A greasy patch lying between opposite charges poses an awkward problem: a binder has to cover the nonpolar surface without leaving nearby charged groups cut off from water or a partner. The site considered here, on Sporulation initiation phosphotransferase F, is of this kind, with a hydrophobic helix face flanked by aspartates at one end and basic residues at the other. The binder is a nanobody (VHH).

Target sequence: MYDTILCIDDDPIALLLCKKVITRFDFSKEIVTAQNGEEALQYFNGIKYATAAIKKKPQLIFLDLNMPVMGGWEFLDHFIERDYNQFNTIPVVVLSSTIDPQDVEKSKEYPIIIDFLSKPITIDILNYLSEKILKNK

Starting nanobody: EVQLLESGGGEVQPGGSLRLSCAASGFTLSDYYMSWYRQAPGKQREWVSVIFEDDDTEYAESVKGRFTISRDNAKNTLYLQMSSLRAEDTAVYYCAKGRRRGETRPEYWGQGTLVTVKP

Residues are numbered sequentially along each chain, not by an antibody scheme, and CDR1, CDR2 and CDR3 are the nanobody's variable loops. All structures and binding effects here are model predictions, and experiments might show something different. Each variant applies one or more swaps to the template, meaning the best design so far.

## Variant 1: T104H

The starting nanobody has no reliable placement on the target, so the partners of its CDR3 residue T104 are unknown. Swapping this threonine for histidine is expected to hurt. The variant cannot be placed reliably either, which leaves no contacts to explain why the larger ring fares worse.

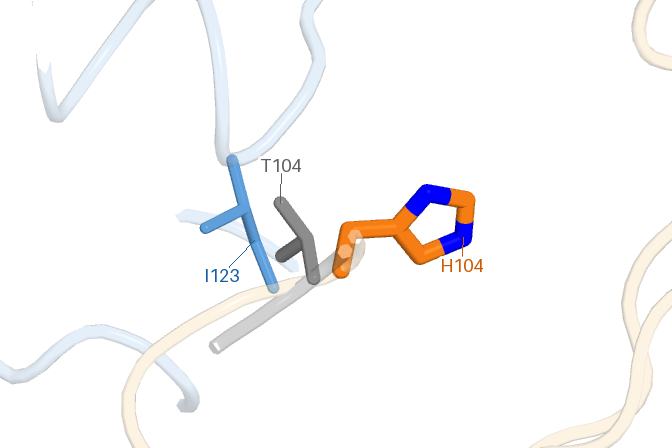
T104H near target I123, with the earlier binder laid onto the new pose; close-ups show the old side chain in gray, the new one in orange and target residues in blue. In every panel, a dashed line is a polar contact in that particular model; the text goes by what most predictions agree on, which may be fewer bonds.

## Variant 2: R105S

Next door in CDR3, R105S trades a long, positive arginine, whose contacts are also unknown, for a small neutral serine. Predicted binding is weaker. The docking remains uncertain, so it is only a guess that the charge or reach of arginine is useful against the target's aspartates.

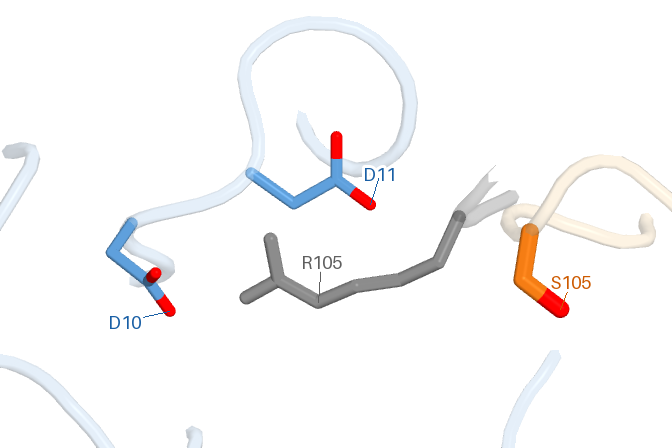
The binder's R105S swap, shown with target D10 and D11.

## Variant 3: F52Y

F52Y adds a hydroxyl to a CDR2 phenylalanine that has no established partners yet. The swap is predicted to be harmful, and the complex is still ill defined. If this ring sits against nonpolar surface, burying a hydroxyl there could be costly.

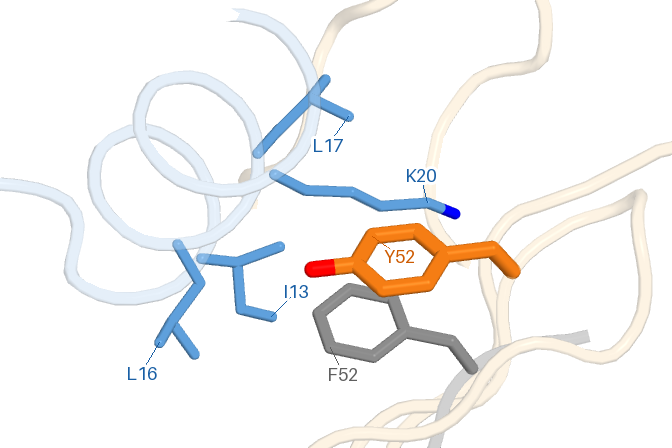
F52Y beside target I13, L16, L17 and K20.

## Variant 4: V50Y

Also in CDR2, V50Y puts a large aromatic side chain in place of a compact valine whose contacts cannot yet be read. This variant is expected to be a weaker binder. Crowding is a plausible cause, though there is no dependable pose in which to check it.

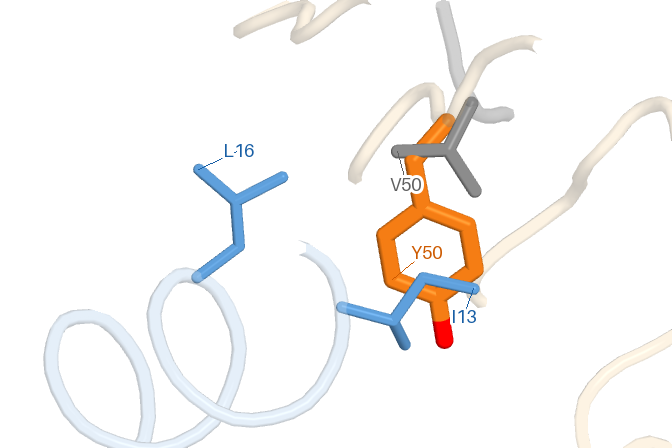
V50Y with target I13 and L16.

## Variant 5: F52L/T104V

F52L/T104V replaces the CDR2 ring with leucine and the hydroxyl of the CDR3 threonine with a methyl group. Neither original residue has known partners. Together the swaps are expected to hurt. The nanobody again finds no clear position, and either change could be responsible for the loss.

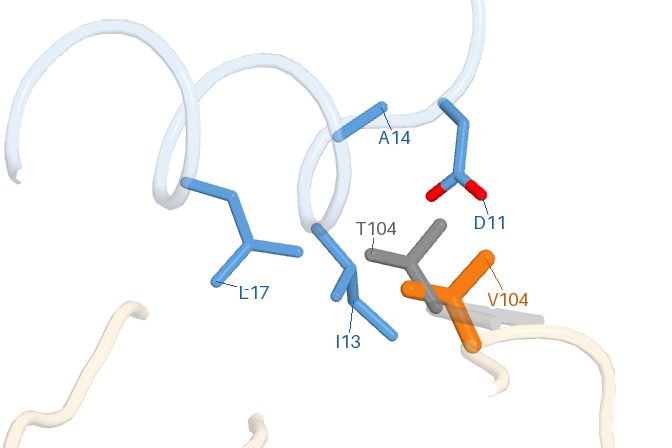
The T104V swap of this pair, with target D11, I13, A14 and L17.

## Variant 6: R99E

R99E reverses a charge in CDR3, at an arginine whose surroundings in the complex are unknown. Predicted binding is stronger, and this variant becomes the template.

The nanobody now has a pose definite enough for contacts to be read, yet E99 makes no consistent contact with the target. The benefit is therefore probably indirect. Breaking up a run of three arginines may alter the loop's shape or ease repulsion from the target's basic residues.

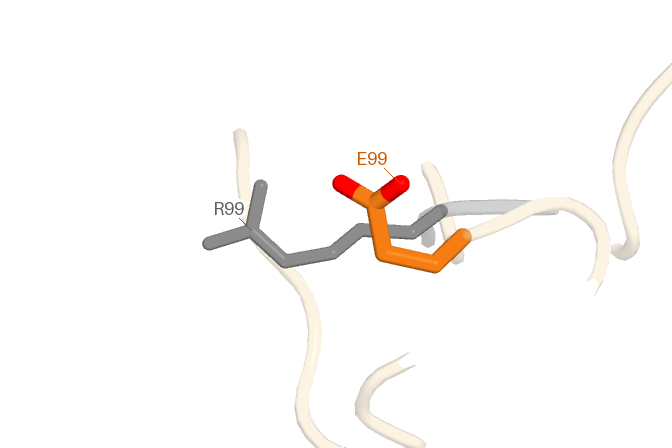
R99E, with no target residue near enough to be drawn.

## Variant 7: D56W/G102I

D56W/G102I brings hydrophobic bulk to two loops. In the template, CDR2's D56 forms a salt bridge with target K20, while CDR3's G102 just brushes target P120. The pair is predicted to be very harmful, and the defined pose is lost. Tryptophan cannot replace the charge pairing, and isoleucine needs more room and allows fewer backbone shapes than glycine. Either could matter.

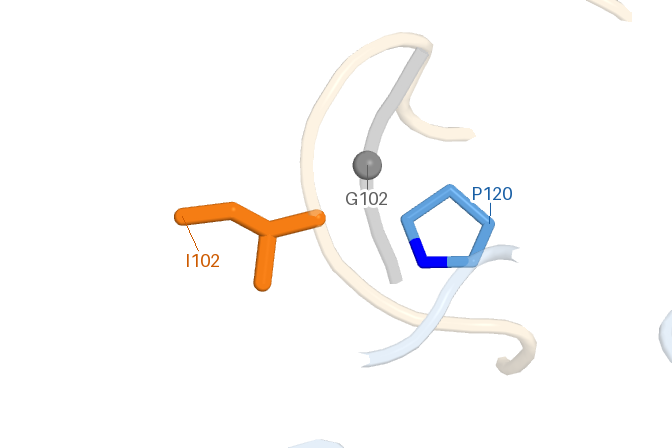
G102I near target P120, with the variant laid onto the template's pose.

## Variant 8: E103M

The binder's E103, in CDR3, forms a hydrogen bond with target S97. Swapping it for methionine, similar in length but nonpolar, is expected to hurt badly. The nanobody no longer docks in a trustworthy way. Losing the hydrogen bond may contribute in this template, but the glutamate could also matter through its influence on the loop's conformation.

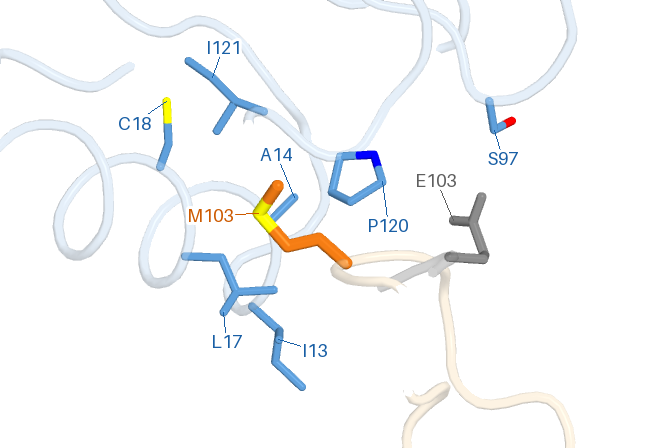
E103M laid onto the template's pose, among target I13, A14, L17, C18, S97, P120 and I121.

## Variant 9: E103R

E103R replaces the same glutamate, the partner of target S97, with a side chain that is still polar but positive. Predicted binding is much weaker, again without a reliable placement. Polarity alone is apparently not enough. An extra arginine might unsettle a loop that already has several, or be repelled by target K119.

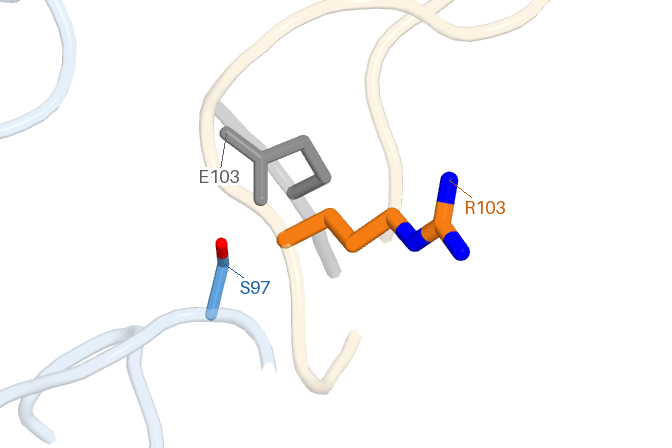
E103R shown with target S97.

## Variant 10: E53D

E53D shortens an acidic CDR2 side chain by one methylene group, at a position with no lasting target contact. The result is expected to be a much stronger binder, and it becomes the template, with R99E retained.

D53 has no regular partner either, but the interface shifts around it. The binder's V50 and F52 now rest against target I13, while its Y33 leaves I13 and its E103 gives up the hydrogen bond to S97. The shorter side chain may favor a CDR2 shape that presents hydrophobic residues better to the helix. A residue can evidently matter without touching the target itself.

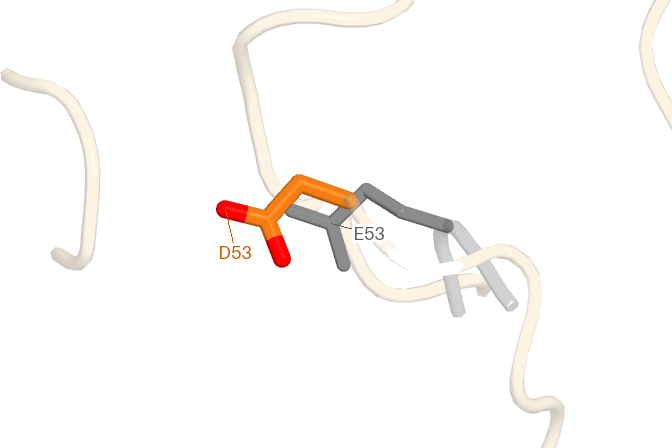
E53D, which has no target residue close enough to show.

## Variant 11: Y33H

In CDR1, Y33 lies against target L17, and Y33H gives it a smaller, more polar ring. This swap is predicted to be helpful and joins the template. H33 only grazes L17, so direct contact does not explain the gain. Perhaps the smaller ring lets neighboring side chains settle more comfortably.

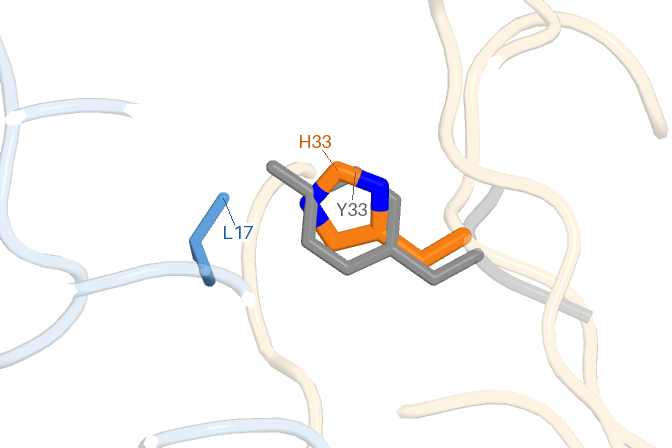
Y33H next to target L17.

## Variant 12: E103M

E103M returns in a template that now includes E53D and Y33H, and in which E103 has no persistent target partner. This variant is expected to be a far weaker binder. M103 does lie against target K119, but an added contact need not mean a net gain. With no hydrogen bond to S97 left to lose, the cost more likely comes from a change in the loop's shape or charge.

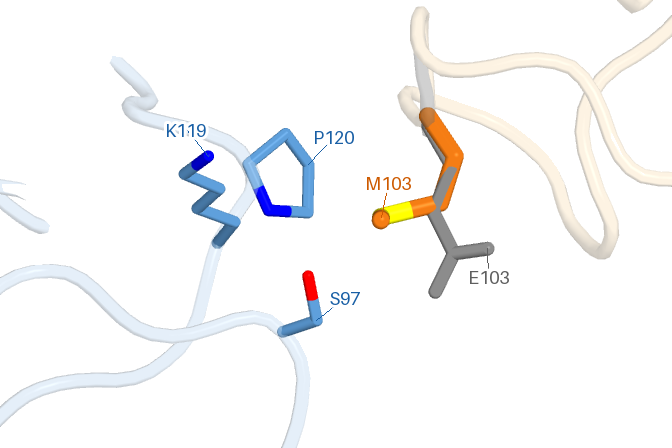
E103M with target S97, K119 and P120.

## Variant 13: S30G

S30G removes the side chain of a CDR1 serine that does not consistently reach the target. The swap is predicted to be harmless, with binding about unchanged, and the template keeps its serine. Glycine makes no regular contact either, as fits a position outside the interface.

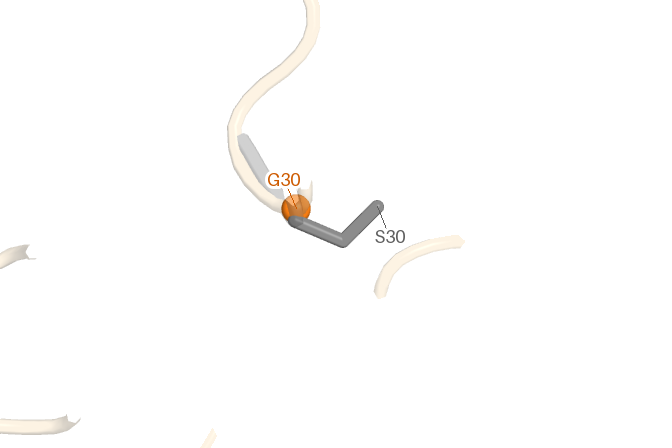
S30G, with no target residue in drawing range.

## Variant 14: G98P/E103M

G98P/E103M combines the methionine swap with a proline near the start of CDR3. Neither G98 nor E103 has a stable contact with the target in the template. The pair is expected to help, and both swaps are carried forward.

P98 has no steady partner, while M103 now nestles against both S97 and K119 of the target. This design differs from variant 12 only by the proline, so G98P is what makes the methionine version work in the model. Proline restricts the backbone where glycine leaves it flexible, and it may hold CDR3 in a shape that suits M103. Whether it would help with E103 still present is untested.

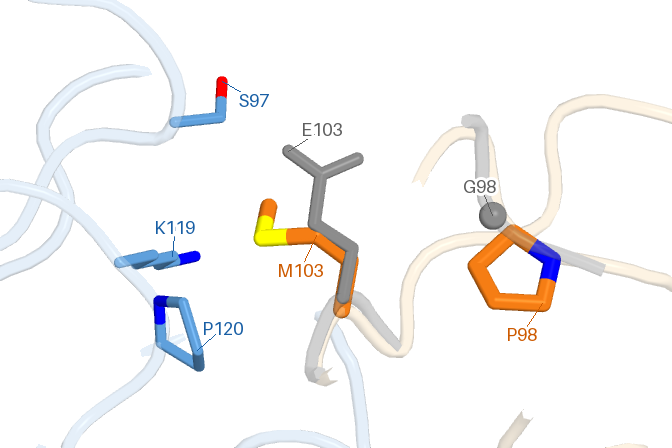
G98P/E103M with target S97, K119 and P120.

## Variant 15: F52M/G102Y

F52M/G102Y removes an aromatic ring from CDR2 and adds one to CDR3. F52 sits against target I13, L16, L17 and K20, whereas G102 has only glancing contact with target L17 and P120. Predicted binding is far weaker.

M52 merely skims I13 and K20. Y102 presses on P120, but the binder's Y37 loses target I13 and its M103 loses target K119. A flexible methionine probably covers the helix less well than a flat ring, and tyrosine may displace CDR3, although the two effects cannot be separated.

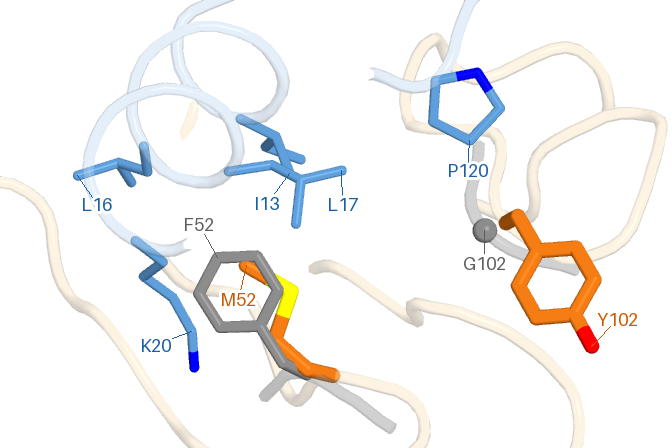
F52M/G102Y with target I13, L16, L17, K20 and P120.

## Variant 16: D54Q/G102I

D54Q/G102I neutralizes a CDR2 aspartate that forms salt bridges with target K20 and R24, and enlarges the glycine that lightly touches target L17 and P120. The combination is expected to hurt a great deal.

Q54 has no lasting hold on the target, and I102 leans on P120. The binder's E58 gains packing and a salt bridge with K20, but its F52, M103 and T104 lose contact with target L16, K119 and L17, respectively. Such scattered changes suggest that the nanobody shifts on the site.

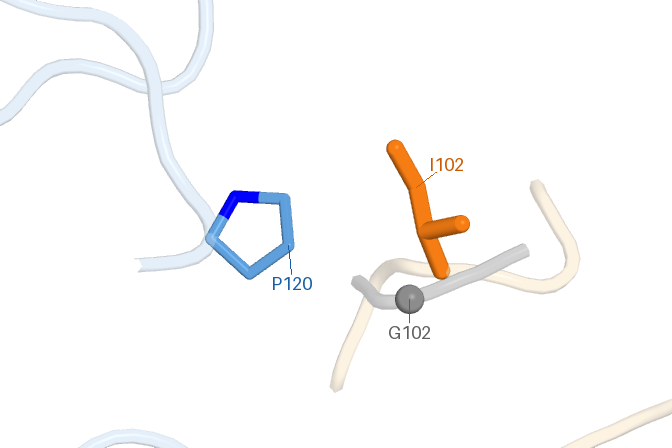
The G102I swap of this pair, beside target P120.

## Variant 17: D54Q

D54Q alone replaces the aspartate paired with target K20 and R24, leaving G102 intact. It is predicted to be harmful, so the template stands.

Both salt bridges disappear, and the binder's F52 again loses target L16. The charge pairing thus seems to help hold CDR2 against the helix. The penalty is smaller than in variant 16, which suggests that G102I does additional damage there, perhaps by disturbing the CDR3 contacts.

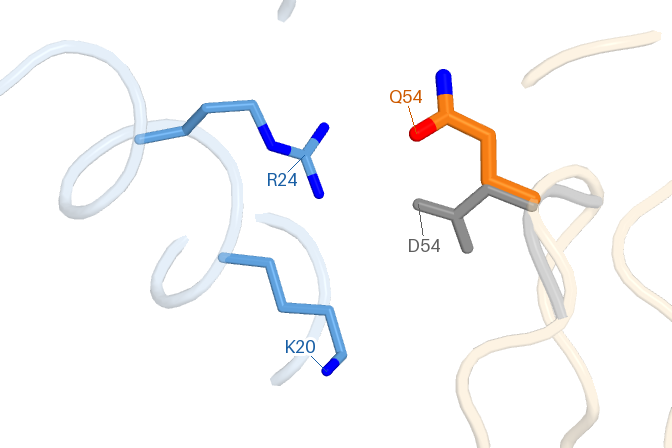
D54Q with target K20 and R24.

## The resulting design

The best design is variant 14, which carries Y33H/E53D/G98P/R99E/E103M. It is expected to be a much stronger binder than the starting nanobody, and its interface is modelled with confidence.

Final sequence: EVQLLESGGGEVQPGGSLRLSCAASGFTLSDYHMSWYRQAPGKQREWVSVIFDDDDTEYAESVKGRFTISRDNAKNTLYLQMSSLRAEDTAVYYCAKPERRGMTRPEYWGQGTLVTVKP

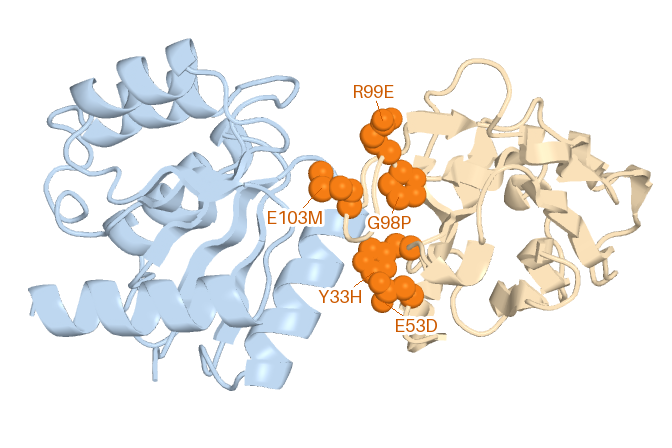
The whole final complex, with the target in pale blue, the binder in pale orange and the side chains that differ from the start as orange spheres.

## What this target wants

The predictions favor a hydrophobic center with complementary charges on either side. The binder's F52 spans target I13, L16, L17 and K20. Its V50 and framework Y37 also cover I13, framework W47 lies over P12, I13 and L16, and E58 adds packing on L16. Phenylalanine at 52 and a compact valine at 50 are both preferred to tyrosine, at least in the starting design.

At the basic end of the site, the favored side chains are acidic: binder D54 pairs with target K20 and R24, and binder D56 with K20. At the acidic end, binder R105 forms salt bridges with target D9, D10 and D64 and a backbone hydrogen bond to D11, despite the like charge of target K119 nearby. Beside it, the small, polar T104 hydrogen-bonds to target D11 and the backbone of A14 while fitting against I13, A14 and L17. Methionine at 103 adds contact with target S97 and K119, but is favored only alongside proline at 98.

The predictions argue against removing those paired charges or enlarging T104. They also suggest keeping glycine at 102, although bulky residues there are tested only in combination with other swaps. Finally, they favor E99, D53 and P98, none of which steadily touches the target, and H33, which does so only lightly. The main contact residues are present from the start, and much of the predicted gain appears to come from how the loops present them.